User: What is the target, and where does the binder sit on it?

Expert: The target is the energy transducer TonB from Sphingosinithalassobacter, possibly a single domain of it. The binder, a nanobody, sits across a strand, a loop and a helix. All structures and binding outcomes here are computed predictions, not measurements.

User: The TonB sequence is: MLIASLLILATQDAAAAATPIDQAKWITAAQYPQGARDAGEEGTVGYVLLVDAEGKVTNCAISRPTRSWRLDTATCRILRERARFTPARDAQGRAVPGRFEGAFTWQLAR

The starting nanobody is: QVQLQESGGGLVQAGGSLRLSCAASGTTLSDNLVGWYRQAPGKEREFVATITSGGITDYADSVKGRFTISRDNAKNTVYLQMNSLKPEDTAVYYCAVVEYYSGGEYYWGQGTQVTVSS

Computed backbone of the complex, before any changes:
Amino acid sequence: MLIASLLILATQDAAAAATPIDQAKWITAAQYPQGARDAGEEGTVGYVLLVDAEGKVTNCAISRPTRSWRLDTATCRILRERARFTPARDAQGRAVPGRFEGAFTWQLAR
Amino acid sequence: QVQLQESGGGLVQAGGSLRLSCAASGTTLSDNLVGWYRQAPGKEREFVATITSGGITDYADSVKGRFTISRDNAKNTVYLQMNSLKPEDTAVYYCAVVEYYSGGEYYWGQGTQVTVSS
Repeated sequence: MLIASLLILATQDAAAAATPIDQAKWITAAQYPQGARDAGEEGTVGYVLLVDAEGKVTNCAISRPTRSWRLDTATCRILRERARFTPARDAQGRAVPGRFEGAFTWQLAR
Repeated sequence: QVQLQESGGGLVQAGGSLRLSCAASGTTLSDNLVGWYRQAPGKEREFVATITSGGITDYADSVKGRFTISRDNAKNTVYLQMNSLKPEDTAVYYCAVVEYYSGGEYYWGQGTQVTVSS
């Protein structure tokens, strides 16, 4: 009960959760940081986004690091610029702030 | 303003042990992702260990089983216990923190030198 309330507080008041728009297009291969590419760095980053009532990202947190500070930093920079959402809505249908948990795998081309 | 100060570096014989400390001000380490990185002369800064706010640890393969990251929340301090040291562990060791909602920005300490002689 308490854990569920804490984990979903921003979304449990909502009739609809914040929903990503075109998530697969947020991070592209062209955005691979040069320093990370040159060092051969790869990994899966976990992140949490705070999303406002307009569907825009207001904050980004790294919940699971990639072992590469370059990839971690790039992930949040890109997501703050490019991630877009259909906003969360409360029980009265009003757009409200929400959060979104996701992951991305940085992998060099073979 | 986040400030990190490493200490505990020095000269040690191969096979020896050192304990590094990272004391923080301007942030609460237990709420954030904290890690140790190292940089040997002429090399890129590389990952050593991290500990998440939830206490989950990760290690570079080269140090796994020899190094242990831990924290003391009351002292706002993170440690790196380094055992079975090898000459290839010689580097400047940096503490780093990523504040939960900083946008992925890493804050770095000044570094502490570790030198392992054979």

Numbering runs sequentially along each chain, not by an antibody scheme. In the nanobody's CDR3, Y106 rests against TonB's W69 and D72, hydrogen-bonding to the latter. Does Y106F improve binding?

Expert: No, predicted binding is far worse, and no reliable pose emerges. The swap removes only a hydroxyl, so the bond to TonB's D72 probably matters greatly.

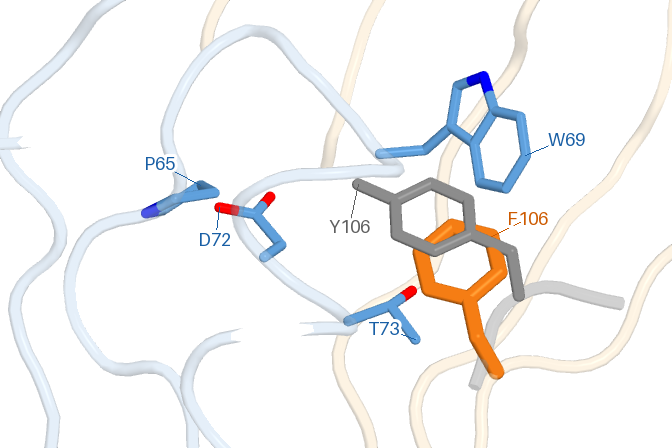
Y106F beside TonB's W69 and D72, with the old side chain gray, the new one orange and target residues blue. Throughout, dashed lines are the polar contacts of just the one model drawn; the discussion ignores those that don't recur across predictions.

User: D58 in CDR2 forms a salt bridge with TonB's R67. What consequence does D58E have?

Expert: Predicted binding becomes weaker, with an uncertain pose. Glutamate keeps the charge, so its extra length may suit the bridge poorly.

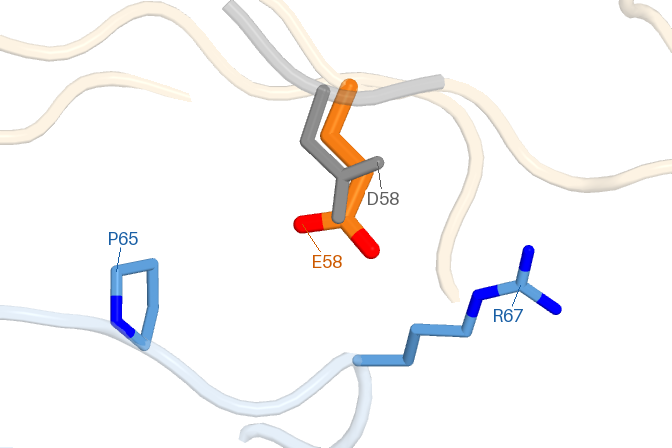
D58E with TonB's P65 and R67.

User: Y100 in CDR3 leans on TonB's A61. How does Y100S change affinity?

Expert: It is expected to lower it. Serine only grazes that alanine, and probably offers nothing to replace the ring's packing.

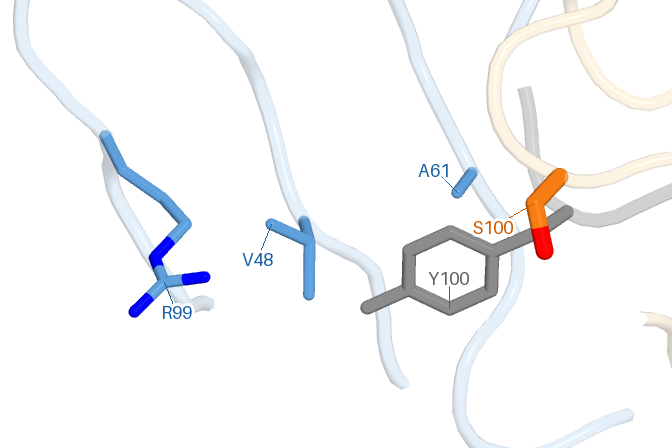
Y100S with TonB's V48, A61 and R99.

User: T50 in CDR2 brushes TonB's P65. Is T50P predicted to strengthen or weaken binding?

Expert: It is predicted to weaken it, leaving no dependable pose. Proline lacks a backbone NH and may distort the nanobody's strand.

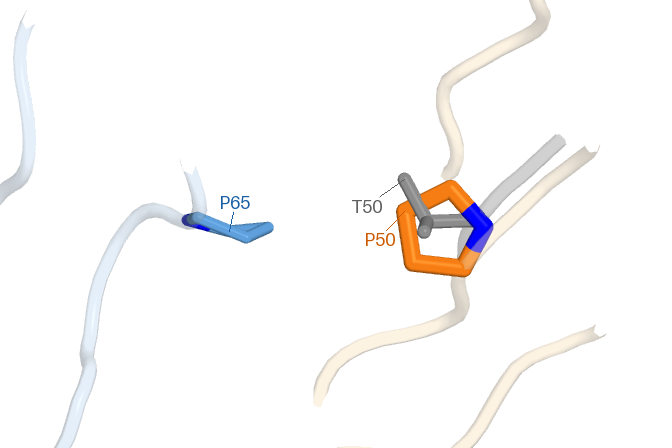
T50P with TonB's P65.

User: Assess whether Y100W/Y101G/G103D/Y106D is likely to gain or lose affinity. Besides replacing CDR3's Y100 and Y106, it changes Y101, which covers TonB's L50, N59 and A61, and G103, whose backbone bonds to that of TonB's C60.

Expert: It is predicted to lose affinity. The pose shifts, and the nanobody's E44 loses its salt bridge to TonB's R70. W100 meets TonB's N59 and C60, and D106 meets TonB's W69 and T73, while G101 and D103 make little contact. No single swap can be blamed.

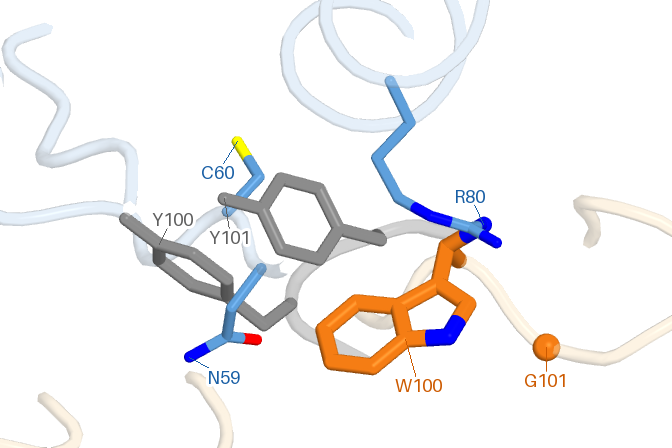
Y100W/Y101G with TonB's N59, C60 and R80, the old binder overlaid on the new pose.

User: Does G103D alone, at the glycine bonded to TonB's C60, improve binding?

Expert: Yes, predicted binding improves, and this variant replaces the starting design as the running best. Aspartate keeps the backbone bond, adds another to the same cysteine's backbone, and forms a salt bridge with TonB's R80. Bridging strand and helix probably explains the gain.

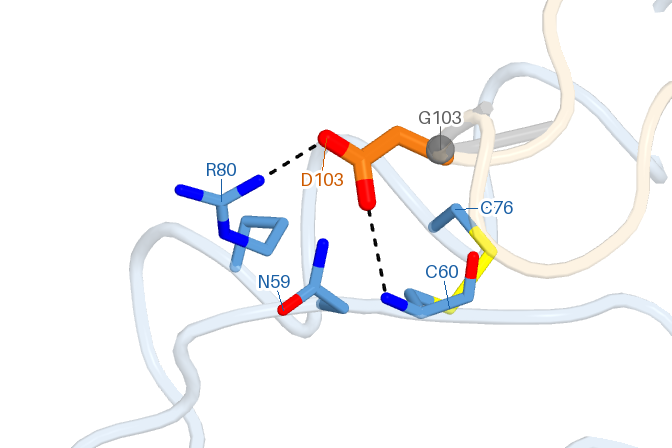
G103D with TonB's N59, C60, C76 and R80.

User: S102 in CDR3 skims TonB's C60. What does adding S102Y do to binding?

Expert: Modelled binding becomes much weaker. Tyrosine hardly reaches TonB's R80, and the nanobody's Y101 leaves TonB's V48, L50 and N59, suggesting that the ring rearranges this version of the loop.

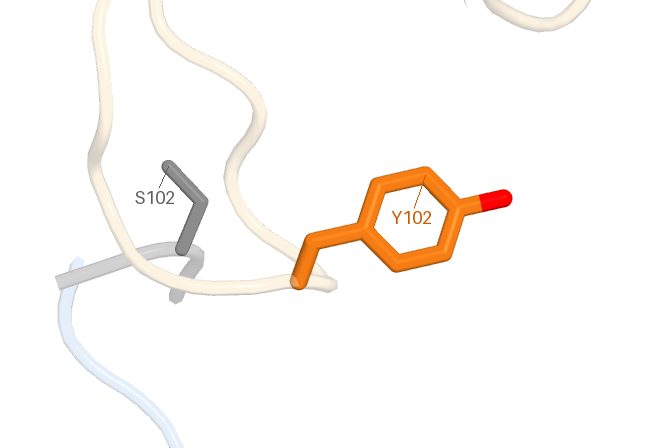
S102Y, with the old binder overlaid on the new pose.

User: L33 in CDR1 lies against TonB's P65. How does L33F/Y100F/Y101W/Y106N, which also replaces the three CDR3 tyrosines on TonB's strand and helix, change affinity?

Expert: It lowers predicted affinity sharply. The new aromatics all find packing, but N106 scarcely contacts the helix and lacks the bond to TonB's D72. That loss is a plausible cause, though it is not isolated here.

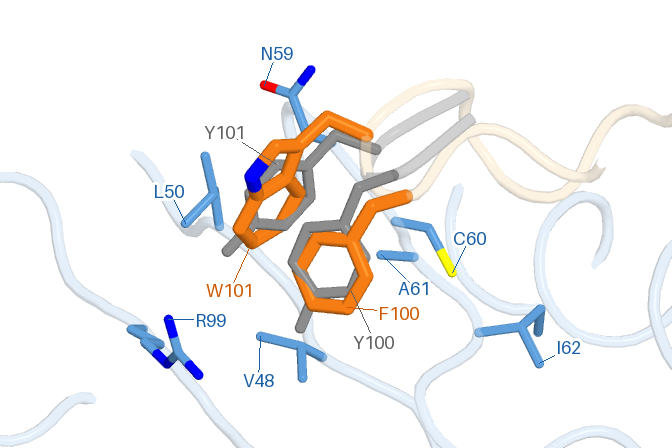
Y100F/Y101W with TonB's V48, L50, N59 and A61.

User: Is T50D/D58Q/Y100N/Y106M predicted to strengthen or weaken binding? The old residues touch TonB's P65, R67, A61 and the W69 and D72 pair, respectively.

Expert: It is predicted to weaken it greatly, with no trustworthy pose. Removing a salt-bridging charge and two rings together may cost too many anchors.

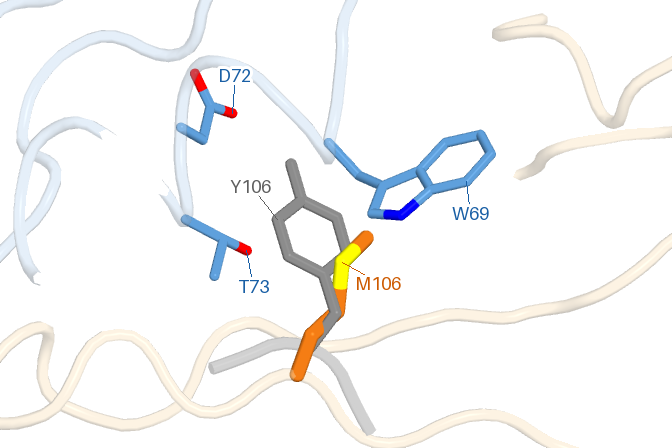
Y106M with TonB's W69, D72 and T73, the variant overlaid on the earlier pose.

User: The nanobody's Y101 currently covers TonB's V48, L50, N59 and A61. Assess whether Y101F is likely to gain or lose affinity.

Expert: Likely neither; predicted affinity holds, and the running best keeps tyrosine. Phenylalanine packs only against TonB's N59, so the hydroxyl and the wider contacts appear dispensable.

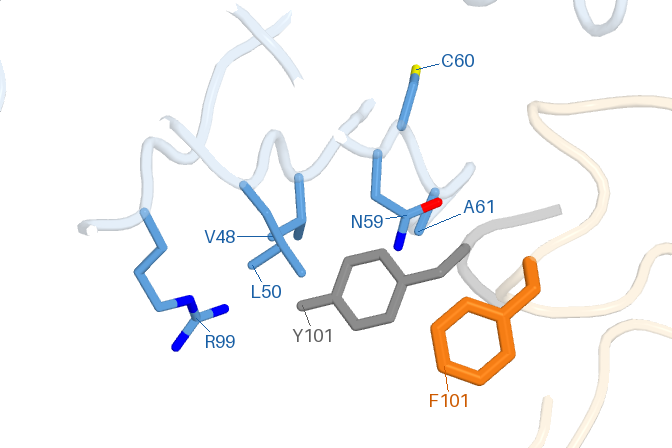
Y101F with TonB's V48, L50, N59 and A61.

User: The backbone of CDR3's G104 hydrogen-bonds to TonB's T73. Does G104I improve binding?

Expert: No, computed binding is far worse, and the pose is unresolved. A branched side chain may crowd the interface or prevent a backbone shape that glycine allows.

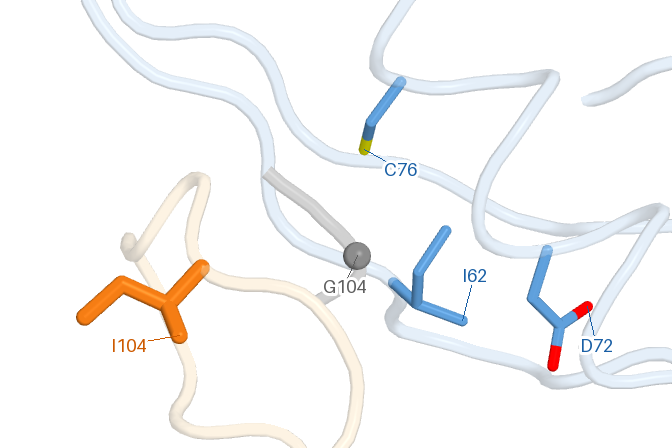
G104I with TonB's I62, D72 and C76, the variant overlaid on the earlier pose.

User: V98 in CDR3 has no consistent contact with TonB. What consequence does V98S have?

Expert: Predicted binding becomes much stronger, making V98S/G103D the running best. Serine merely brushes TonB's I62, but the nanobody's L33 now packs there, and its Y100 and G104 gain backbone bonds to TonB's N59 and C60, respectively. Although the nanobody's Y101 loses some packing, the smaller residue may let CDR3 settle along the strand.

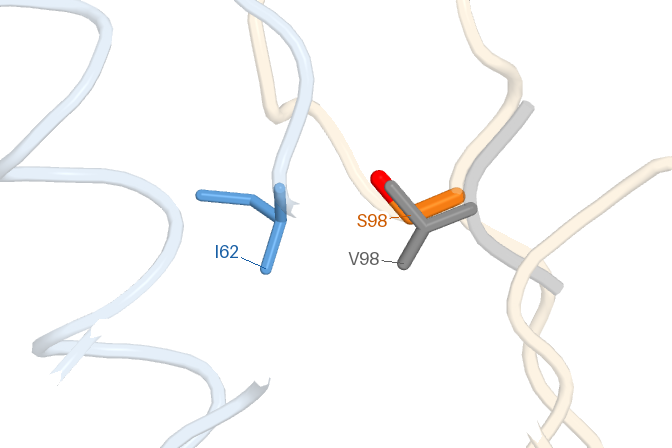
V98S with TonB's I62.

User: How does T52M/S98M/D103W/G104M change affinity? CDR2's T52 grazes TonB's S63 and P65, and S98 grazes TonB's I62. D103 and G104 both bond to TonB's C60, and to its R80 and T73, respectively.

Expert: Expected affinity falls steeply. All four larger residues pack against TonB, but the salt bridge to its R80 and several hydrogen bonds disappear. Added bulk apparently cannot replace those polar links.

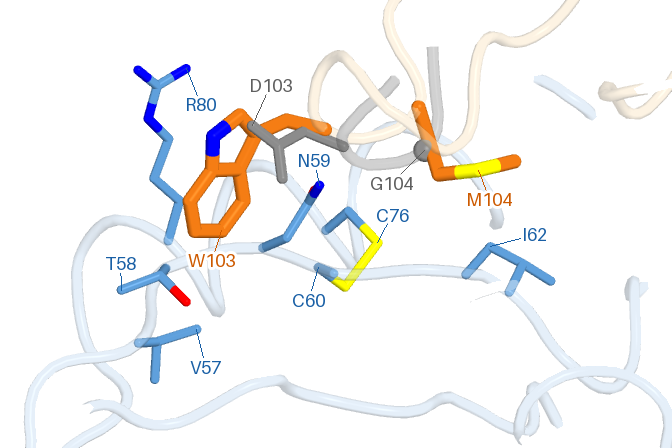
D103W/G104M with TonB's N59, C60, I62, C76 and R80.

User: Is S30R/L33P/Y100K/S102Y predicted to strengthen or weaken binding? CDR1's S30 has no stable contact, and L33 rests on TonB's I62 and P65. Y100 engages TonB's N59 and A61, and S102 skims that asparagine.

Expert: It is predicted to strengthen it, and all four swaps join the running best. P33 keeps leucine's contacts, K100 keeps the backbone bond, and R30 and Y102 make no lasting contact. D103 gains a hydrogen bond to TonB's N59, while Y101 loses its packing there and G104 its bond to TonB's T73. These contacts do not clearly explain the gain, and S102Y alone is unfavorable in the earlier background.

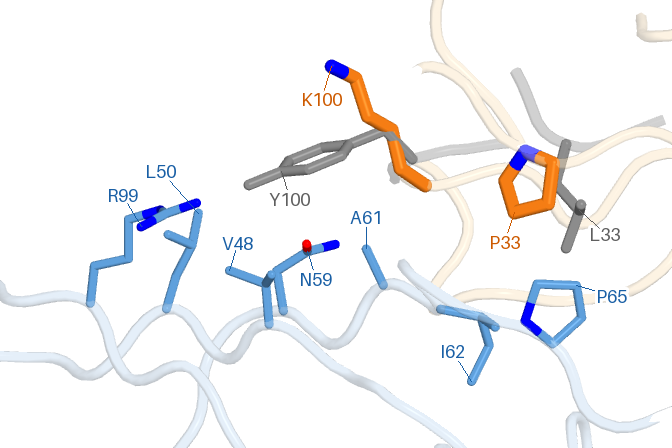
L33P/Y100K with TonB's N59, A61, I62 and P65.

User: Assess whether T52I/S53E/S98I/D103G is likely to gain or lose affinity. The nanobody's T52 and S98 touch TonB lightly, S53 has no regular partner, and D103 holds TonB's N59, C60 and R80.

Expert: A large loss is predicted. Both isoleucines reach TonB's P65, and I98 meets TonB's I62 as P33 leaves it. E53 stays unpaired, and G103 makes only a backbone bond to TonB's N59. Losing the aspartate and enlarging position 98 probably both contribute.

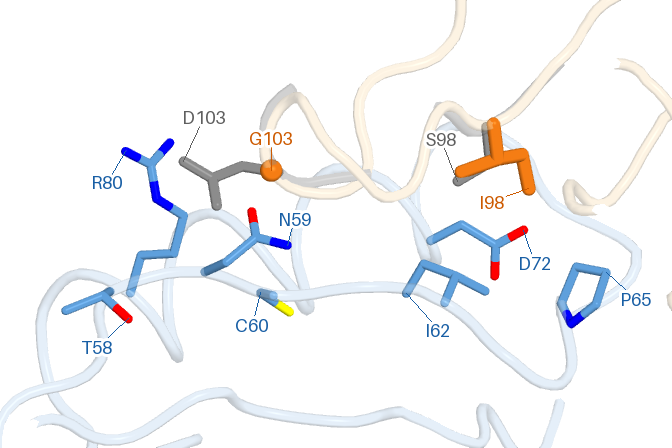
S98I/D103G with TonB's N59, C60, I62, P65 and R80.

User: The nanobody's Y106 still sits against TonB's W69 and bonds to its D72. Does Y106E improve binding?

Expert: No, predicted binding is much worse, without a credible pose. Glutamate removes the ring and probably brings a repelling charge near TonB's D72.

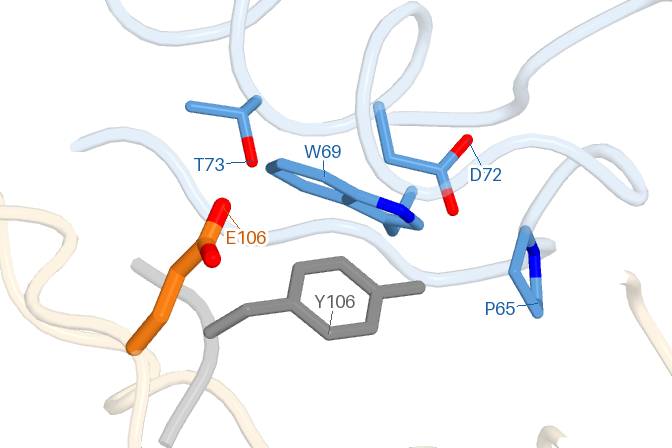
Y106E with TonB's W69, D72 and T73, the variant overlaid on the earlier pose.

User: Which design is best overall?

Expert: S30R/L33P/V98S/Y100K/S102Y/G103D, which has a confidently modelled interface and far better predicted binding than the start.

Its sequence is: QVQLQESGGGLVQAGGSLRLSCAASGTTLRDNPVGWYRQAPGKEREFVATITSGGITDYADSVKGRFTISRDNAKNTVYLQMNSLKPEDTAVYYCAVSEKYYDGEYYWGQGTQVTVSS

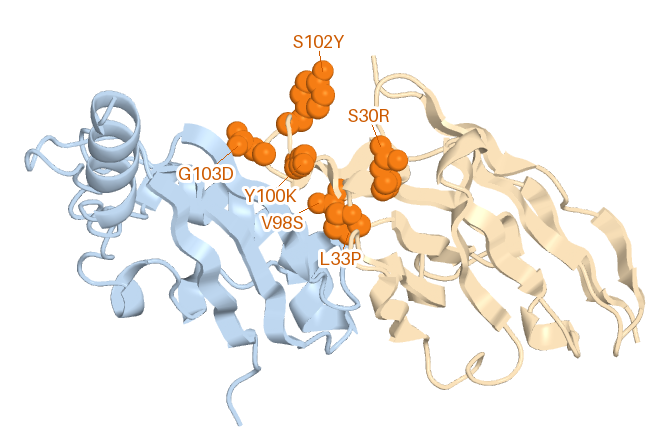
The final complex, with TonB pale blue, the nanobody pale orange and side chains that differ from the start as orange spheres.

User: What does this target want from a binder?

Expert: The predictions favor acidic partners for its arginines: the nanobody's D103 for TonB's R80, E44 for TonB's R70, and D58 and D61 for TonB's R67, which the nanobody's F47 and Y59 also contact. They favor the aromatics Y37, Y106 and W108 around TonB's W69, with Y106 hydrogen-bonding to TonB's D72.

Along the strand, they favor CDR3 hydrogen bonds to TonB's N59 and C60, with a small serine at nanobody position 98 and glycine at 104. The nanobody's P33 and T50 cover TonB's P65, while its positions 100 and 101 allow some variation.

They argue against replacing the nanobody's Y106 or D103, lengthening D58, putting proline at 50, or adding bulk at 98 or 104.